# Side-chain edits at the interface of a minibinder with HisF

## Starting design

The starting design was a helical minibinder of 89 residues, modeled against the imidazole glycerol phosphate synthase subunit HisF. All structures were computed, and every statement about binding is a prediction drawn from a modeled interface, with no measurement behind it.

Target sequence: MSVAIRVIPCLDVDAGRVVKGVNFADLRDAGDPVELARRYDGAGADELTFLDVTATSGNRETTFEMVARAAEEVFIPLTVGGGVREVADVDRLLRAGADKASINSAAVARPEVIDEITRHFGSQVLVLSLDARRVADGSTPSGFEVTTHGGRRGTGIDAVLWAREAADRGVGEILLNSIDADGTKAGFDLEMIRAVRAAVRVPLIASGGAGKPEDFPPAVQAGADAVLAASIFHFGPVDAIAQVKAAIRAAGFPVR

Starting binder sequence: VDEDDEFRDLARDAGNGEDGELVEFLLELMEELKDFYHAVKEVIKEEIDKTGDLDEKKLLLKLKMAFKEFVWEELKAIREMMREIAERR

In silico complex, binder last:
């Protein structure tokens, strides 16, 4: 009865080049995101996410060229995020070959852009990227605050209420990233996942904190429909995706 | 190492045996399916570019995504068949 869980590697790219590094000995060019995309597709990834950290003024054509190359090589859904601000940006990404676009700070600044994008392309193409941090001062009702600019800027906006608003406006999925857990390799932020899952019914992608295959089933138990990670797949065993899928399956969840 | 490359190695090592010929056929079928996907994808993209109707555009985008998922599932099924052949060796 349950929908199969998705396992999604994330690649940070700048001007069409991988910026966080990877530790695969068999790559001809470890900086080429298309070569990594082909590898992850062959290793059993269910989707891929590219996060473009390129400065907005300089190299958007390089991003579109990279997306077009990747779309020719892989047959799993491609999500592209970074610098998405309006309908025209989503149109360009879809034309280049992306299947989905993710949006963060532009939607926080102008929530109506969600309605505009989904009216043009449908809900299925839009992923809300929600970067949240824990706050202890009562400034948000849930104890979680929306951040922007890679987690560097607080907003004062409650993360759970924002997730509800974005879902009400028609996003197709929410990519929930815990700023506090990100990079720790100590596991996903299960309390944050549960809080957002309780508030929304759209597909929920959990991100931030994964360090080993055993970290993934608790995120699914907490309510994630998909799990997204970078370092475990970039620097882990060559079969890390298969190990993560095996762990999720062993915990009793269908995996895609 | 790309799993498809492992299957190509299996077909080569099996020679002209029944299993080698079957894996070679399945690899060819996968390549034909990939070519078919790209051809259909381009037709759908052209219709998306032509339309000025937002409802038609949304339907075509949903069709494009559904078709991609269909192709992905067929490629996955073919790979599973080749894995079964490899395990029996």
């Amino acid at each position: 009865m349950s929908v199969a869980i998705r396992v999604i590697p994330c690649l940070d790219v700048d001007a069409g080049r991988v910026v966080k590094g990877v530790n695969f000995a068999d790559l001809r060019d470890a900086g080429d995101p298309v070569e990594l995309a082909r590898r992850y597709d062959g290793a059993g990834a269910d989707e891929l996410t590219f996060l473009d950290v390129t400065a907005t003024s300089g190299n958007r054509e390089t991003t579109f060229e990279m997306v077009a190359r990747a779309a020719e090589e892989v047959f799993i859904p491609l999500t592209v995020g970074g610098g998405v601000r309006e309908v025209a940006d989503v149109d360009r990404l879809l034309r280049a070959g992306a299947d989905k676009a993710s949006i963060n700070s532009a939607a926080v600044a102008r929530p109506e852009v969600i309605d505009e994008i989904t009216r043009h392309f449908g809900s299925q193409v839009l992923v809300l990227s929600l970067d949240a941090r824990r706050v202890a001062d009562g400034s948000t009702p849930s104890g979680f605050e929306v951040t922007t600019h890679g987690g560097r800027r607080g907003t004062g906006i409650d993360a759970v209420l924002w997730a509800r608003e974005a879902a009400d406006r028609g996003v197709g999925e929410i990519l929930l990233n815990s700023i506090d857990a990100d990079g720790t390799k100590a596991g996903f932020d299960l309390e944050m996942i549960r809080a957002v899952r309780a508030a929304v019914r759209v597909p929920l992608i959990a991100s931030g904190g994964a360090g080993k295959p055993e970290d993934f089933p608790p995120a699914v138990q907490a309510g994630a429909d998909a799990v997204l990670a970078a370092s475990i797949f970039h620097f882990g065993p060559v079969d890390a995706i298969a190990q993560v899928k095996a762990a999720i399956r062993a915990a009793g969840f269908p995996v895609r | 190492v790309d799993e498809d490359d492992e299957f190509r190695d299996l077909a080569r090592d099996a020679g002209n045996g029944e299993d080698g010929e079957l894996v070679e056929f399945l690899l060819e079928l996968m390549e034909e399916l990939k070519d078919f996907y790209h051809a259909v994808k381009e037709v759908i993209k052209e219709e998306i570019d032509k339309t000025g109707d937002l409802d038609e555009k949304k339907l075509l985008l949903k069709l494009k995504m559904a078709f991609k998922e269909f192709v992905w599932e067929e490629l996955k099924a073919i790979r599973e068949m080749m894995r079964e052949i490899a395990e029996r060796r």

Helices 2 and 3 made most of the contacts. Binder Lys34, Tyr37, His38, Lys68 and Leu75 gathered around Phe75 in a target loop. The start of helix 3 lay against target Arg119–Gly122, while the binder's N-terminus reached target Asp26 and Arg38.

Edits are numbered on the binder. Each trial was built on and compared with the baseline, meaning the best design up to that point.

## Helix 3 and the surrounding charged contacts

Trial 1, p.Leu61Ala/p.Met65Trp, was computed to be strongly unfavorable. In helix 3, Leu61 had packed against target Leu94 and Phe121, and Met65 against target Asp99 and Lys100. The variant could not be placed reliably. Alanine may have left a hydrophobic gap, or tryptophan may have crowded a site that accommodated flexible methionine.

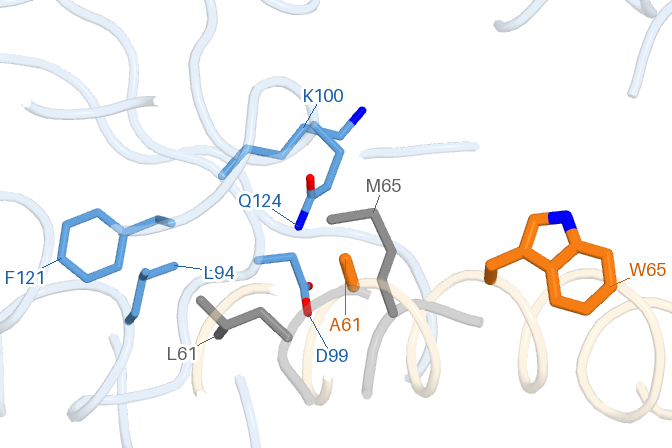
The p.Leu61Ala/p.Met65Trp variant laid onto the baseline pose near target Leu94, Asp99, Lys100 and Phe121, with old side chains gray, new ones orange and target residues blue. Only one of the repeated predictions is pictured each time, with dashes for its possible hydrogen bonds; the text follows the consensus of the predictions, so the two can differ.

In trial 2, p.Lys41Gln/p.Lys58Leu gave a strongly unfavorable computed result. Lys41 in helix 2 had formed a salt bridge with target Glu72, and Lys58 in helix 3 had lain along target Arg119–Gly122. No dependable binding mode emerged. Glutamine cannot supply the charge pair and leucine lacks lysine's reach and polar tip, so either could have been responsible.

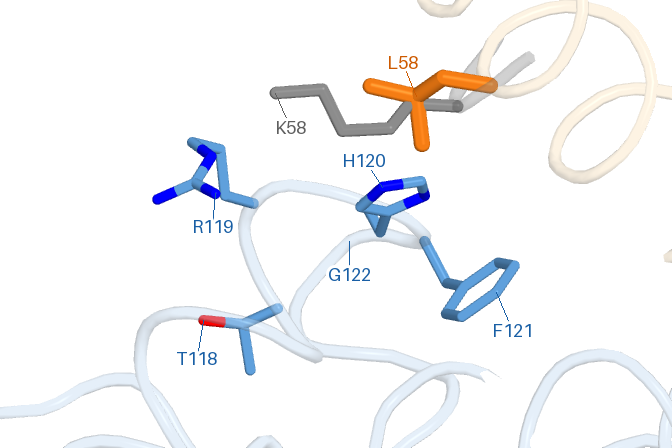
The p.Lys58Leu edit beside target Thr118–Gly122.

Trial 3 introduced p.Asp2Ser, which was computed to be neutral. Asp2, in the N-terminal loop, had paired with target Arg38, whereas serine made no lasting contact. This peripheral salt bridge apparently contributed little.

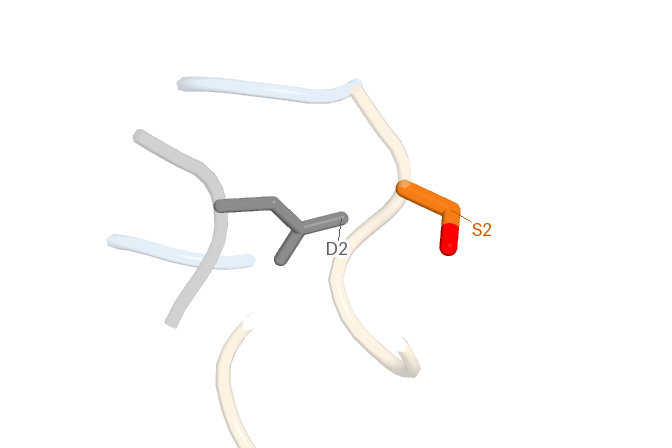
The p.Asp2Ser edit, with the old binder laid onto the new pose and no target residue near enough to be drawn.

The pair p.Lys41Arg/p.Leu54Asp in trial 4 left predicted binding essentially unchanged. Arg41 kept the salt bridge to target Glu72, and also packed against target Ala71 and hydrogen-bonded to its backbone. At the start of helix 3, Asp54 packed on target His120 as leucine had, and added a hydrogen bond to it. Binder Met65 also reached target Pro77. The extra contacts brought no net benefit, and the baseline was retained.

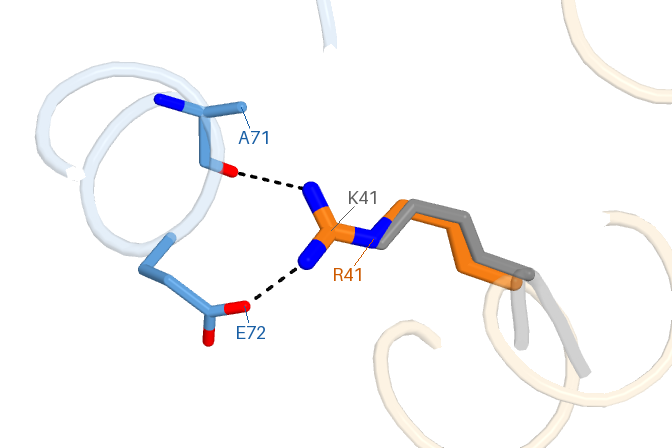
The p.Lys41Arg edit beside target Ala71 and Glu72.

For trial 5, p.Lys62Glu/p.Lys64Pro, the computed effect was unfavorable. Lys62 had packed on target Gln124, which glutamate only grazed. Lys64 had brushed target Leu94 and Ala98, and proline made no persistent contact. Binder Val71 gained packing on target Phe75, but the binder lost its Lys41 salt bridge and the packing of Met65 on target Lys100. Proline lacks a backbone amide hydrogen and may have distorted helix 3, although it was not tested alone.

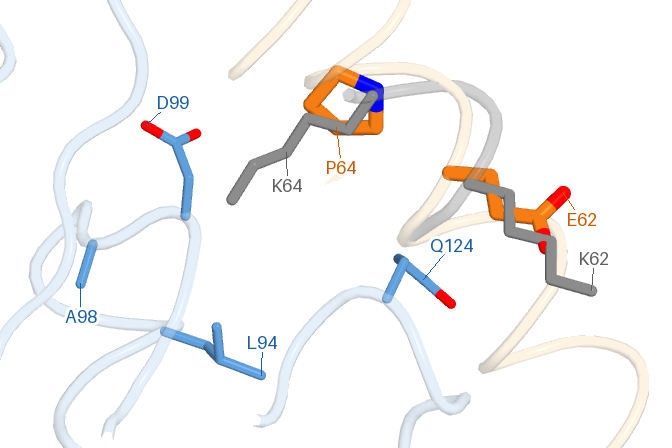
The p.Lys62Glu/p.Lys64Pro edits near target Leu94, Ala98, Asp99 and Gln124.

Trial 6 combined p.Lys45Arg/p.Leu61Phe and was computed to be unfavorable. Lys45 in helix 2 had made only marginal contact with target Arg95, while Leu61 had rested on target Leu94 and Phe121. The variant's placement was uncertain. Together with trial 1, this suggested that position 61 suits a medium-sized aliphatic side chain, though both trials carried a second edit.

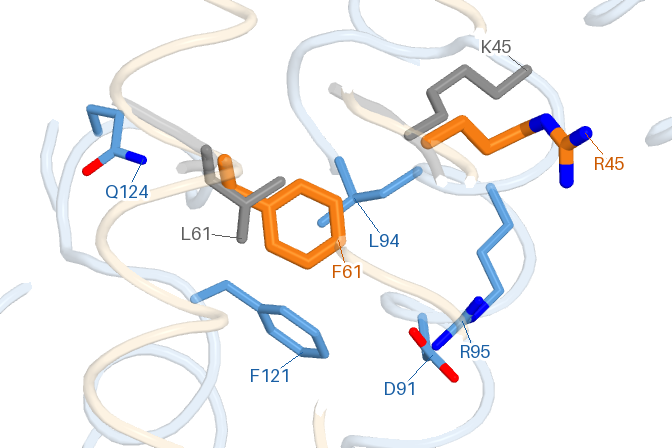
The p.Lys45Arg/p.Leu61Phe edits near target Asp91, Leu94, Arg95 and Phe121.

A strongly unfavorable result was computed for p.Glu3Gln/p.Lys58Trp in trial 7. Glu3 in helix 1 had scarcely reached target Gly42, whereas Lys58 had made extensive contact with target Arg119–Gly122. The model did not settle on a convincing complex. As in trial 2, a hydrophobic residue had replaced Lys58, hinting that this helix end in the target prefers a slender, positively charged partner.

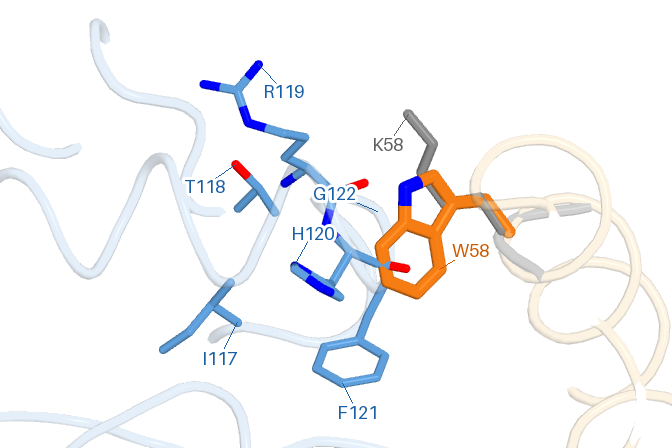
The p.Lys58Trp variant laid onto the baseline pose beside target Ile117–Gly122.

## The binder's N-terminal segment

In trial 8, p.Glu3Ile was computed to be favorable. Isoleucine packed against target Gly42, where glutamate had made only a glancing contact. Glycine leaves the helix surface exposed, and a nonpolar side chain plausibly covered it better than a carboxylate. The edit entered the baseline.

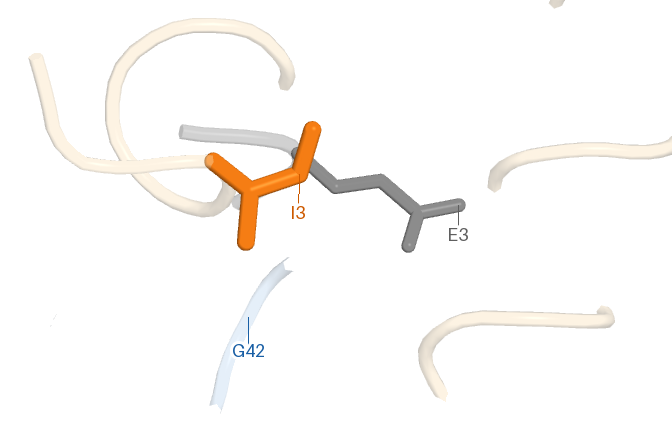
The p.Glu3Ile edit beside target Gly42.

Trial 9, p.Val1Asn/p.Asp49Ser, came out strongly unfavorable in the computation. Val1 had packed on target Asp26 and made a backbone hydrogen bond to it, but asparagine held no stable contact. In helix 2, Ser49 gave up the salt bridge to target Arg95 and only skimmed that residue. A like-charge approach between binder Lys57 and target Arg95 also disappeared, but evidently did not offset these losses, whose separate costs were unresolved.

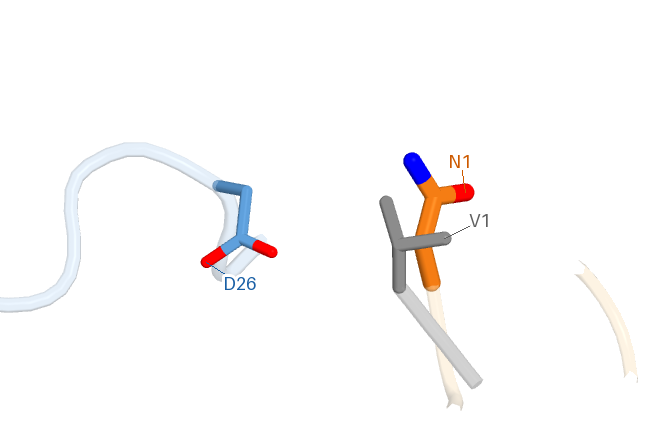
The p.Val1Asn edit beside target Asp26.

## The target's Phe75–Arg256 patch and the periphery

With p.Trp72Arg/p.Glu73Lys in helix 3, trial 10 was computed to be favorable. Trp72 had packed on target Phe75, Ile76 and Arg256. Arginine kept the packing on Ile76 and Arg256, but brought its positive charge close to the latter. Neither residue at position 73 engaged the target consistently. Binder Lys57 no longer approached target Arg95, yet the contacts offered no clear explanation for the gain. Both edits were carried forward.

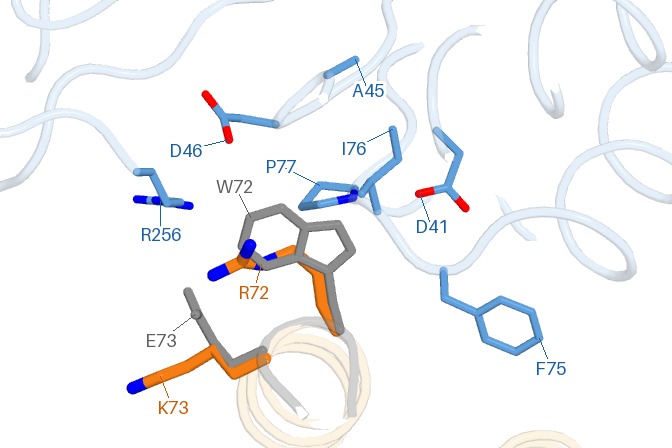
The p.Trp72Arg/p.Glu73Lys edits near target Asp41, Asp46, Phe75–Pro77 and Arg256.

Trial 11 tested p.Lys34Ser/p.Arg79Thr, with an unfavorable computed outcome. Lys34 in helix 2 had packed on target Phe75, which the shorter serine hardly reached. Thr79 in helix 3 lost arginine's faint contact with target Asp41. Although binder Val71 gained packing on Phe75, binder His38 lost it. Binder Arg72 also lost its packing on target Arg256, and binder Lys76 its hydrogen bond to that residue's backbone. The whole patch appeared to have loosened.

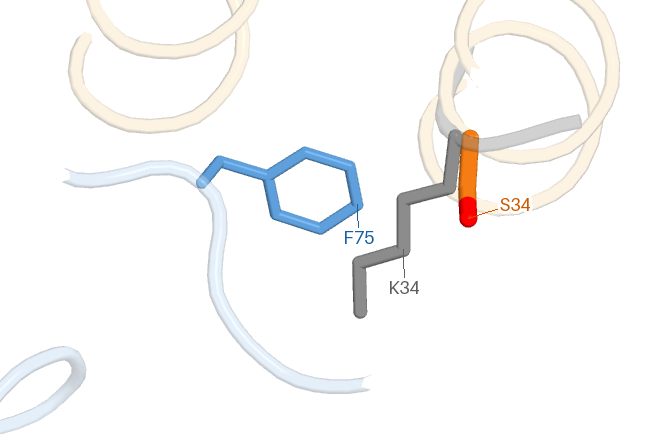
The p.Lys34Ser edit beside target Phe75.

Trial 12 applied p.Asp2Ser to the updated baseline, and the computed effect was again neutral. The salt bridge to target Arg38 was lost. Binder Val1 gained a backbone-to-backbone hydrogen bond with target Asp26, while binder Lys57 again neared target Arg95. Asp2 remained in the baseline.

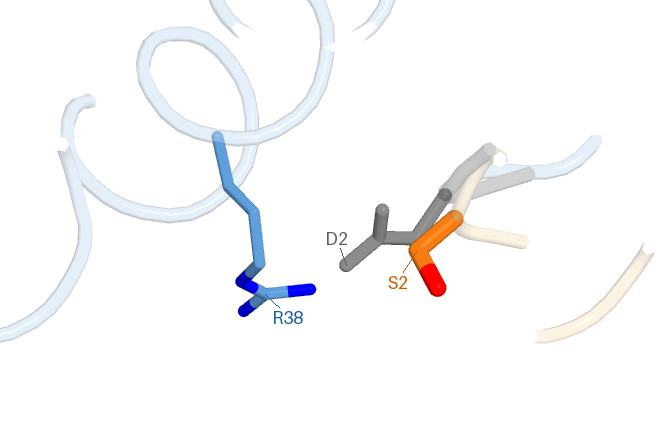
The p.Asp2Ser edit beside target Arg38.

The edits p.Lys34Val/p.Arg72Leu of trial 13 were computed to be strongly unfavorable. Lys34 had lain against target Phe75, and Arg72 against target Ile76 and Arg256. The variant had no well-defined position on the target. Both replacements were shorter and may have failed to span the interface, consistent with serine at position 34 and with the tolerance of both tryptophan and arginine at 72.

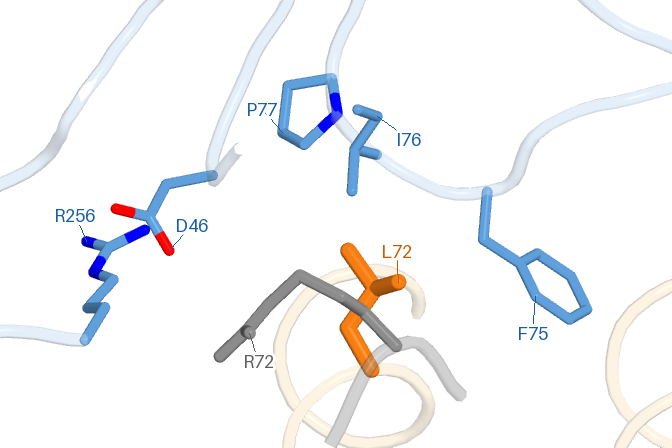
The p.Arg72Leu edit near target Asp46, Phe75–Pro77 and Arg256.

For p.Leu54Asp/p.Lys68Leu in trial 14, the computed effect was favorable, and both edits joined the baseline. Asp54 again added a hydrogen bond to target His120. In helix 3, Leu68 gave up lysine's salt bridge to target Asp99 and its hydrogen bond to the target Ile76 backbone, but kept the packing on target Phe75 and Ile76 and extended it to Pro77. Binder Lys41 and Lys58 gained hydrogen bonds to the backbones of target Ala71 and Arg119, respectively, while binder Met65 left target Gln124. Leucine plausibly suited the nonpolar loop. Since Asp54 had appeared in a neutral pair in trial 4, Leu68 may have contributed more, but neither edit was isolated.

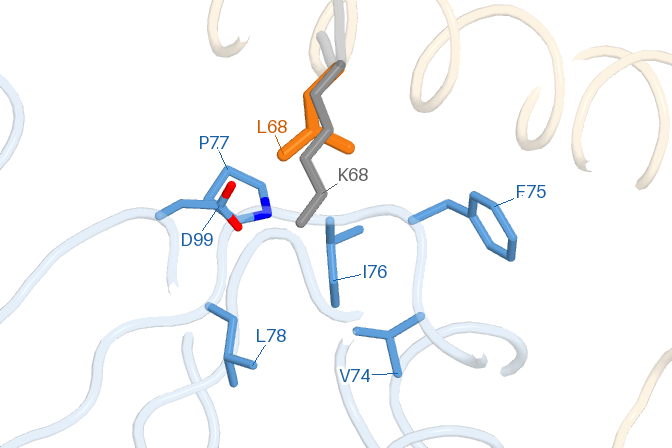
The p.Lys68Leu edit near target Val74–Leu78 and Asp99.

## The resulting interface

The best design carried p.Glu3Ile/p.Leu54Asp/p.Lys68Leu/p.Trp72Arg/p.Glu73Lys. Its interface was modeled with confidence, and its predicted binding was far more favorable than that of the starting design.

Final binder sequence: VDIDDEFRDLARDAGNGEDGELVEFLLELMEELKDFYHAVKEVIKEEIDKTGDDDEKKLLLKLKMAFLEFVRKELKAIREMMREIAERR

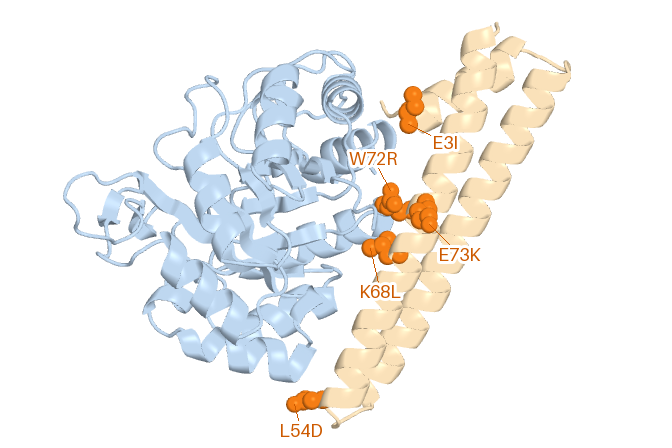
The whole final complex, with the target pale blue, the binder pale orange and side chains that differ from the start as orange spheres.

The predictions favored close coverage of the target's Phe75–Pro77 loop by binder Lys34, Tyr37, His38, Leu68, Val71 and Leu75, with a long side chain at 72 reaching target Ile76 and Arg256. Around target Arg119–Gly122, they favored lysine at binder position 58 and leucine at 61, with aspartate accepted at 54. They also favored isoleucine at 3 over target Gly42, and accepted either lysine or arginine at 41 opposite target Glu72. The salt bridge from binder Asp2 appeared dispensable.

The predictions disfavored variants that shortened binder residue 34, put leucine at 72, resized 61, placed a hydrophobic residue at 58, neutralized 41, introduced proline into helix 3, or removed the contacts of Val1 and Asp49 together. All of these came from paired edits, so the cost of each alone remained uncertain.